Engineer: The surface in question combines a helix, stretches of strand and a loop on subtilase cytotoxin subunit B from Salmonella. The binder is a 65-residue minibinder.

Target: MKKITSVCALLSLISSFNASAEWTGDYENISYFSHEVISEFHVGQIDGGAYFCIKAVKADGSSSTPLIACSVSNKSVWAPSFKVLLEQARYFYVTEQSVRIYYDHNVWTNQPFVNTFSTNALVGLSSCSSAATDCFGPGKPKSESKRDVEQ

Starting binder: MKKSFRELSIEERLEIMDVVIDFFLTGELSADERRILKRIRAEHGMDFRFEKKDGKYYASFESAQ

Predicted structure:
Amino acid sequence: MKKITSVCALLSLISSFNASAEWTGDYENISYFSHEVISEFHVGQIDGGAYFCIKAVKADGSSSTPLIACSVSNKSVWAPSFKVLLEQARYFYVTEQSVRIYYDHNVWTNQPFVNTFSTNALVGLSSCSSAATDCFGPGKPKSESKRDVEQ
Amino acid sequence: MKKSFRELSIEERLEIMDVVIDFFLTGELSADERRILKRIRAEHGMDFRFEKKDGKYYASFESAQ
């Protein structure tokens, strides 16, 4: 029995895995942390193109592993957003305000880039009110989880 | 006395970041950008260094202690 015919039908059912419309609100494929502060900002170049990376920590000062995410002007499907994200990220770095950070994981593979920063692509930012229980932006229904649950 | 980056006004911080970003995007500092850096250095003692070597760009600024 050749499993290929049945697997072909199954493969069409996992088309959602291939994200046919790349959107930061695709919470099944895009992760986010709310109420972060961009504590570090880096701009550089790789393979003839500009990039930047942010490092973020919890706005309430609690201990956690910092989130590191990068935007690269000439790599991945996210490249067209580079300039907008650069302008947003530098502003939020300067103001030290609370933000939500959307990222796509396992995007970067180059070494030593990944070891220096991460595999995460920065794909979106939202501002957060310090008084709000949540940040503006798309995400999973907020019925039970806090920032410590990756969304 | 010299000031750290975080002791600058929001406007001054944005001016510096825009200069740094533009330098990394273009490899150059415009006359207006050089004037901004000169003013901030004169007012606050912040040290800026921008270099282009072998097709690579380097930029740093140091806060006062």
């Amino acid at each position: 029995m050749k499993k290929i015919t049945s697997v072909c039908a199954l493969l069409s059912l996992i088309s959602s895995f291939n994200a046919s419309a790349e959107w930061t609100g695709d919470y099944e494929n895009i992760s986010y942390f709310s109420h972060e502060v961009i504590s570090e900002f880096h701009v550089g170049q790789i393979d003839g193109g500009a990039y930047f990376c942010i490092k973020a920590v919890k706005a309430d000062g609690s201990s956690s592993t910092p989130l590191i995410a990068c935007s690269v002007s000439n790599k991945s499907v996210w490249a067209p957003s580079f300039k907008v994200l650069l302008e947003q990220a530098r502003y939020f770095y300067v103001t030290e305000q609370s933000v939500r950070i959307y990222y796509d994981h396992n995007v970067w593979t180059n070494q030593p880039f990944v070891n220096t920063f991460s595999t995460n692509a920065l794909v979106g930012l939202s501002s957060c009110s310090s008084a709000a229980t949540d940040c503006f932006g798309p995400g999973k229904p907020k019925s039970e989880s806090k920032r410590d649950v990756e969304q | 006395m010299k000031k750290s980056f975080r002791e600058l006004s929001i406007e001054e911080r944005l001016e510096i970041m825009d200069v740094v970003i533009d330098f990394f995007l273009t490899g150059e500092l415009s006359a207006d950008e050089r004037r901004i850096l000169k003013r901030i250095r004169a007012e606050h003692g912040m040290d800026f260094r921008f270099e282009k070597k072998d097709g690579k760009y380097y930029a740093s600024f140091e806060s006062a202690q």

Analyst: Every structure and binding effect here is computed, and none is an experimental finding. The starting binder has no reliable predicted placement on the target. Each variant is compared with the template, the best design so far.

Engineer: Does L to M at position 14, in the binder's first helix, strengthen binding?

Analyst: No, predicted binding stays roughly where it was. Neither hydrophobic side chain gives a dependable pose, so the template stays.

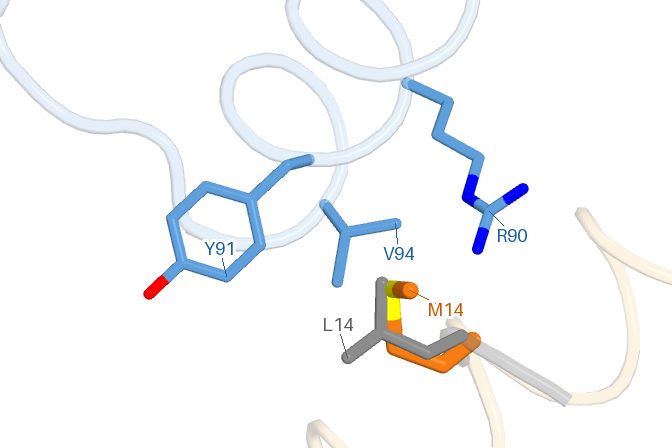
L to M at position 14 near target R90, Y91 and V94, with old side chain gray, new orange and target residues blue. Each close-up shows one of several predicted models, with close polar atoms joined by dashes; only those that persist from model to model count as bonds in the text.

Engineer: True or false: M to I at position 17 with V to A at position 19, in the same helix, would favor binding.

Analyst: True, as predicted, and this becomes the template. A defined pose emerges, with I17 against target R90, Y93 and V94, while A19 makes no lasting contact. The branched isoleucine may suit that patch, but neither substitution is tested alone.

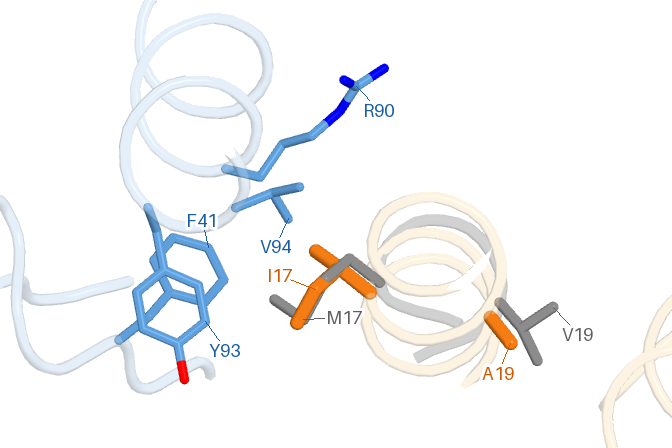
M to I at position 17 and V to A at position 19, with target F41, R90, Y93 and V94.

Engineer: Does the variant with R to W at loop position 6 hold on more tightly?

Analyst: Seemingly not; its modelled grip loosens and its pose becomes uncertain. Binder R6 lies against target Y93 and E96, forms a salt bridge with E96, and hydrogen-bonds to the backbone of Y93 and V94. Tryptophan lacks the charge for that bridge.

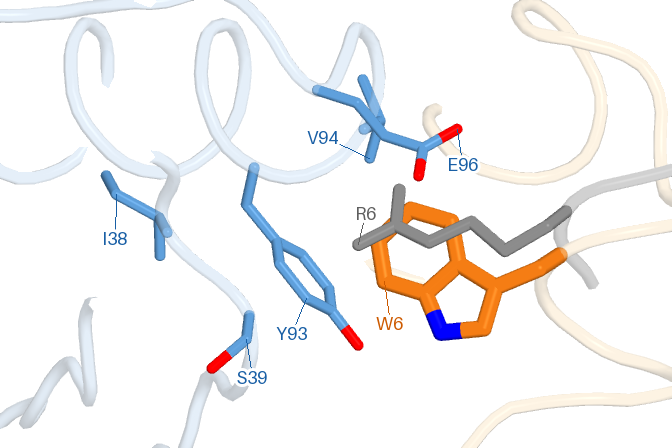
R to W at position 6, with target Y93, V94 and E96.

Engineer: Would R to W at position 6 plus L to F at position 25 be considered affinity-maturing?

Analyst: No, it erodes predicted affinity. Binder L25, in the first helix, only grazes target A50. A larger ring there fails to restore a trustworthy pose without R6.

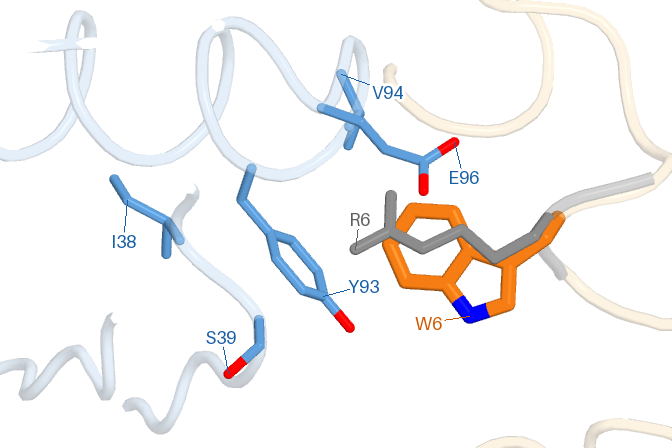
R to W at position 6 in the paired variant, with target Y93, V94 and E96.

Engineer: Tell me whether R to V at position 13 with I to Q at position 21 leaves binding better or worse.

Analyst: Far worse, by prediction, with no settled pose. On the binder's helix, R13 forms a salt bridge with target E96, touches V94 and hydrogen-bonds to its backbone. I21 nestles against target F41, L86 and R90. Losing either the charge or the hydrophobic contact could be responsible.

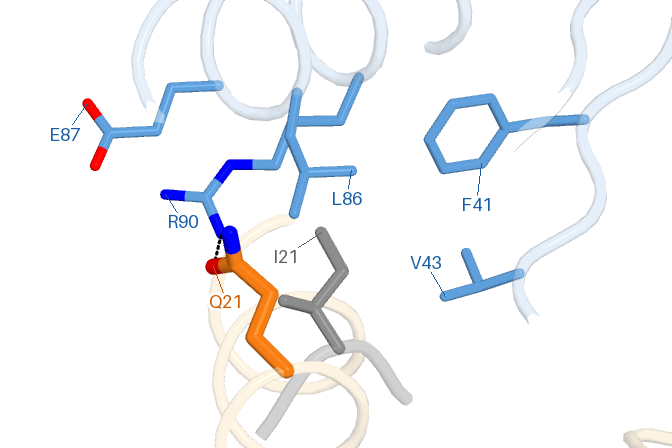
I to Q at position 21, with target F41, L86 and R90.

Engineer: Does F to T at position 24, in the same helix, strengthen the hold?

Analyst: Yes, predicted binding strengthens greatly, and this becomes the template. Both side chains meet target V43 and G44, and a backbone hydrogen bond from F24 to target Q45 disappears. The contacts don't explain the gain; perhaps a smaller residue sits more easily against that strand.

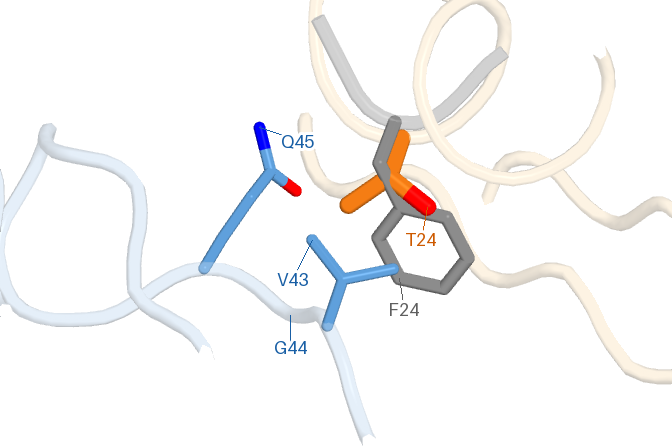
F to T at position 24, with target V43, G44 and Q45.

Engineer: True or false: R to E at position 13 with K to R at position 56 would favor binding.

Analyst: False; it is predicted to disfavor binding strongly, and the placement becomes unreliable. K56, on the binder's second strand, only brushes target Q45. The likelier cause is putting a negative charge where R13 pairs with target E96.

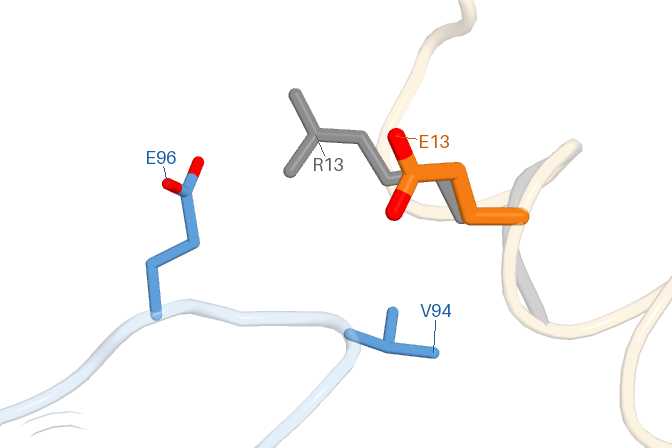
R to E at position 13, overlaid on the template's pose, with target V94 and E96.

Engineer: Does the variant with I to M at position 17 and K to N at position 56 hold on more tightly?

Analyst: Seemingly not; its computed grip loosens. M17 keeps target Y93 and V94 but trades R90 for F41, while N56 skims Q45 as lysine does. That suggests isoleucine fits better, though the effects aren't separated.

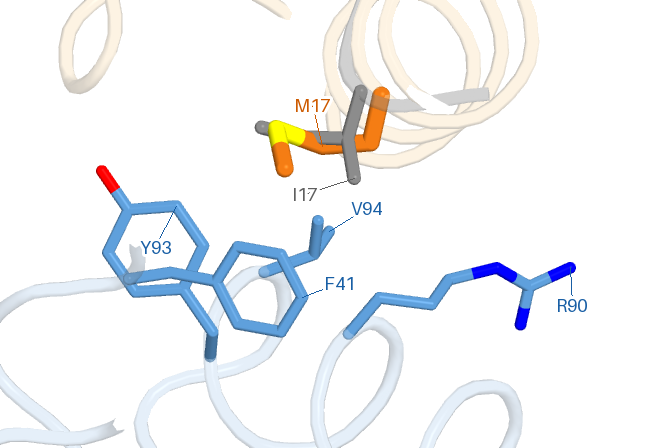
I to M at position 17, with target F41, R90, Y93 and V94.

Engineer: Would T to H at position 24 mature affinity?

Analyst: No, modelled affinity erodes. Histidine still touches target V43 and gains a hydrogen bond to its backbone, but loses G44. Like phenylalanine, it may be too bulky here.

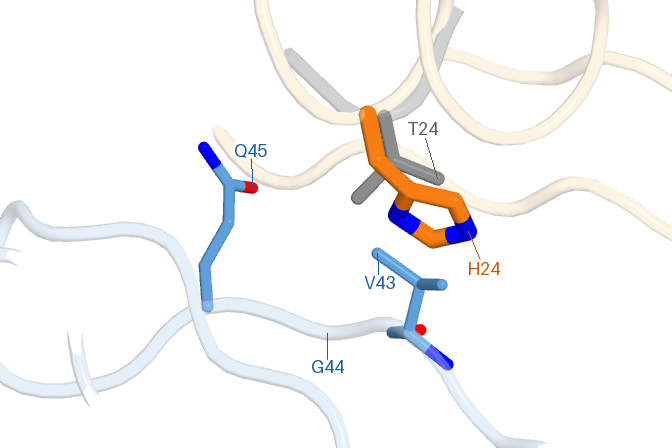
T to H at position 24, with target V43, G44 and Q45.

Engineer: Is binding better or worse with R to Y at position 6?

Analyst: Worse, in the prediction. Tyrosine still rests against target E96, but the salt bridge, the Y93 contact and the backbone hydrogen bonds go. Simply filling the space appears insufficient.

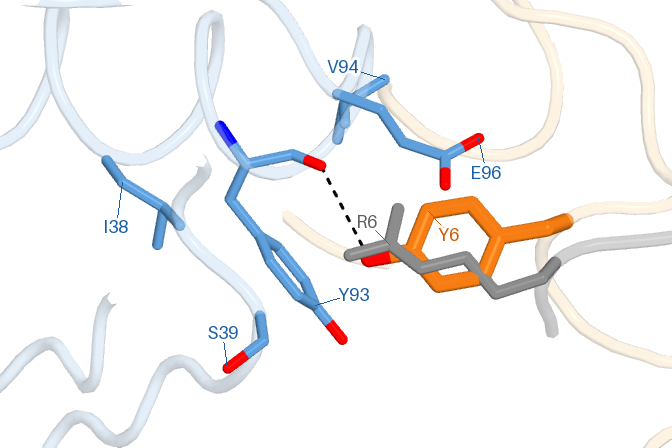
R to Y at position 6, with target Y93, V94 and E96.

Engineer: Does R to I at position 13 strengthen binding?

Analyst: No, predicted binding gets much weaker, with no clear pose. Isoleucine could in principle lean on target V94, but its side chain offers neither a hydrogen bond nor a charge for E96. This single substitution shows that R13 matters in itself.

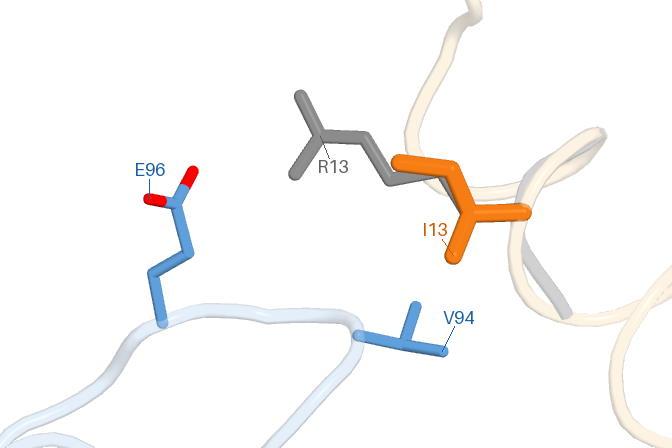
R to I at position 13, overlaid on the template's pose, with target V94 and E96.

Engineer: True or false: L to F at position 14 with L to I at position 25 would favor binding.

Analyst: False; predicted binding is about unchanged, so the template stays. F14 keeps leucine's contacts with target R90 and V94 and adds Y91 and T95. I25 lightly touches Q45 and L86 as well as A50. However, binder I10 loses target V94 and T95, which may offset the gains.

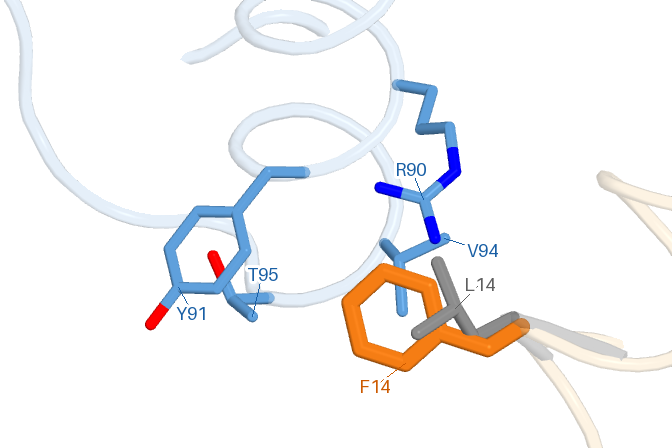
L to F at position 14, with target R90, Y91, V94 and T95.

Engineer: Does the variant with R to E at position 6 and L to D at position 14 grip more tightly?

Analyst: Seemingly not; its modelled grip loosens sharply and its position is left in doubt. Binder E6 would probably repel target E96, and D14 puts a charge where leucine covers hydrophobic V94. Either could hurt.

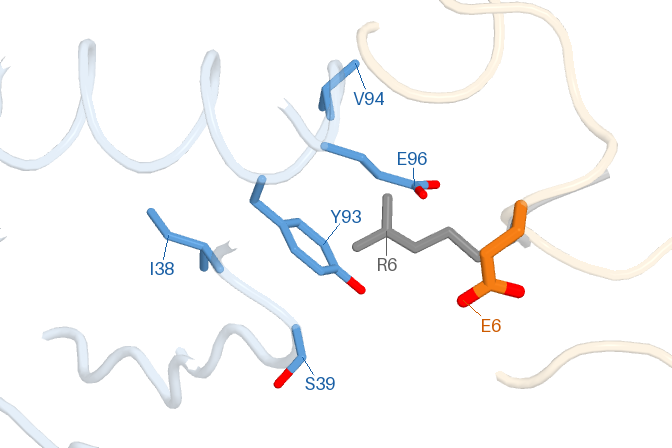
R to E at position 6, with target Y93, V94 and E96.

Engineer: Would R to D at position 13 count as affinity maturation?

Analyst: No, predicted affinity falls steeply, and no convincing pose remains. Aspartate is short and shares the charge of target E96. Since neutral isoleucine also fares badly, losing arginine's bonds may be enough without any repulsion.

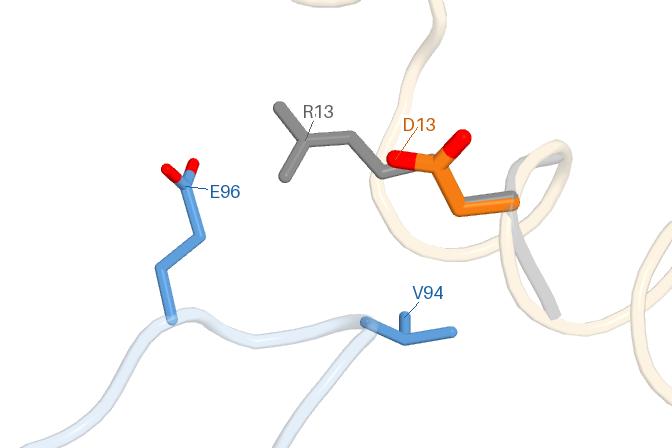
R to D at position 13, overlaid on the template's pose, with target V94 and E96.

Engineer: Tell me whether R to Q at position 6 with T to F at position 24 binds better or worse.

Analyst: Far worse, as computed, with an uncertain placement. Glutamine can donate hydrogen bonds but cannot form a salt bridge with target E96. F24 also restores the less favored ring beside target V43 and G44, so both probably contribute.

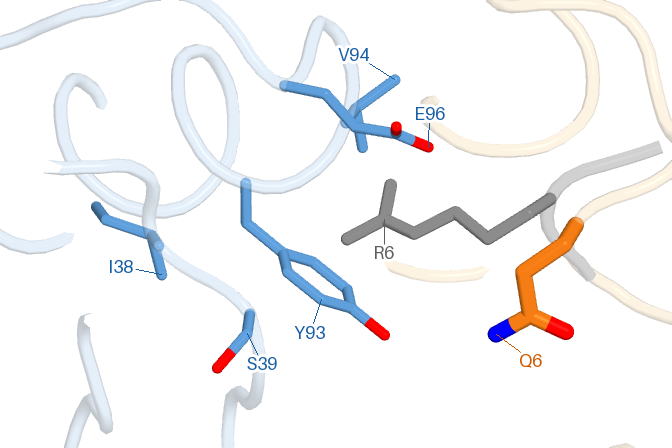
R to Q at position 6, with target Y93, V94 and E96.

Engineer: Does D to N at position 18 with Y to K at position 57 strengthen the hold?

Analyst: No, predicted binding weakens. On the binder's helix, D18's salt bridge with target R90 becomes a neutral hydrogen bond. On its second strand, Y57 bonds to target Q45 through backbone, while K57 touches and hydrogen-bonds to Q45. The lost charge pair is a plausible cause, but isn't isolated.

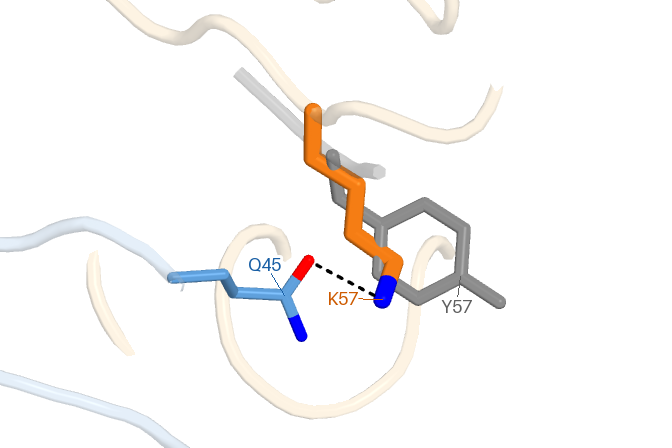
Y to K at position 57, with target Q45.

Engineer: True or false: F to Q at loop position 5 would favor binding.

Analyst: False; the prediction disfavors it heavily. F5 lies against target Y93, whereas glutamine finds no stable contact. Binder R6 also loses its Y93 contact and its hydrogen bonds to the backbone of Y93 and V94, although I17 gains target F41. The ring may hold the loop where R6 can work.

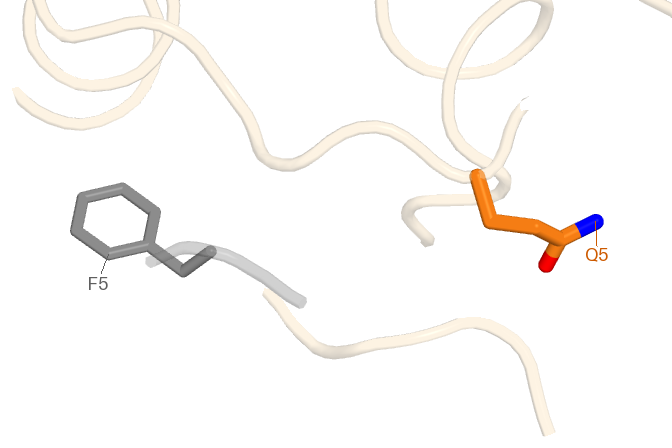
F to Q at position 5, with the template overlaid on the variant's pose and no target residue close enough to draw.

Engineer: Does the variant with I to Q at position 17 and D to F at position 18 hold on more tightly?

Analyst: Seemingly not; its predicted grip is far looser, with no dependable pose. A polar residue replaces isoleucine against target R90, Y93 and V94, and the acid paired with R90 is gone. Their separate effects are unknown.

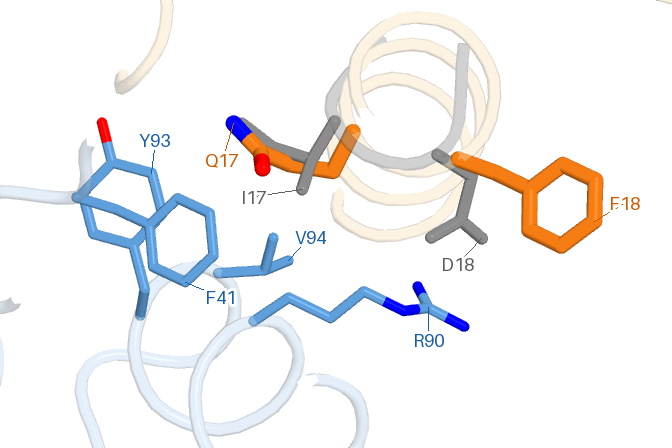
I to Q at position 17 and D to F at position 18, with target F41, R90, Y93 and V94.

Engineer: Which design comes out best?

Analyst: The one carrying M to I at position 17, V to A at position 19 and F to T at position 24. Its modelled interface is confident, and it is predicted to bind far better than the start.

Final binder: MKKSFRELSIEERLEIIDAVIDFTLTGELSADERRILKRIRAEHGMDFRFEKKDGKYYASFESAQ

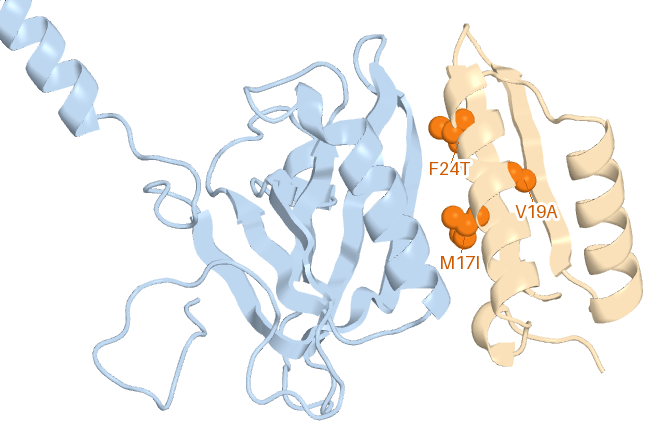
The final complex, with target pale blue, binder pale orange and side chains that differ from the start as orange spheres.

Engineer: What does this target want from a binder?

Analyst: The predictions favor arginines at binder positions 6 and 13, pairing with target E96 and bonding to nearby backbone, and an aromatic ring at position 5 against target Y93. Hydrophobic binder residues I10, L14, I17 and I21 cover the target helix, with I21 also reaching F41. Small T24 suits target V43 and G44, and binder Y57 adds a backbone bond to Q45. An acid at position 18 opposite target R90 looks useful, though that evidence comes from paired substitutions.

The predictions argue against replacing either arginine, putting a ring at position 24 or making position 5 polar. Less certainly, they discourage polar or charged side chains at positions 14, 17 and 21.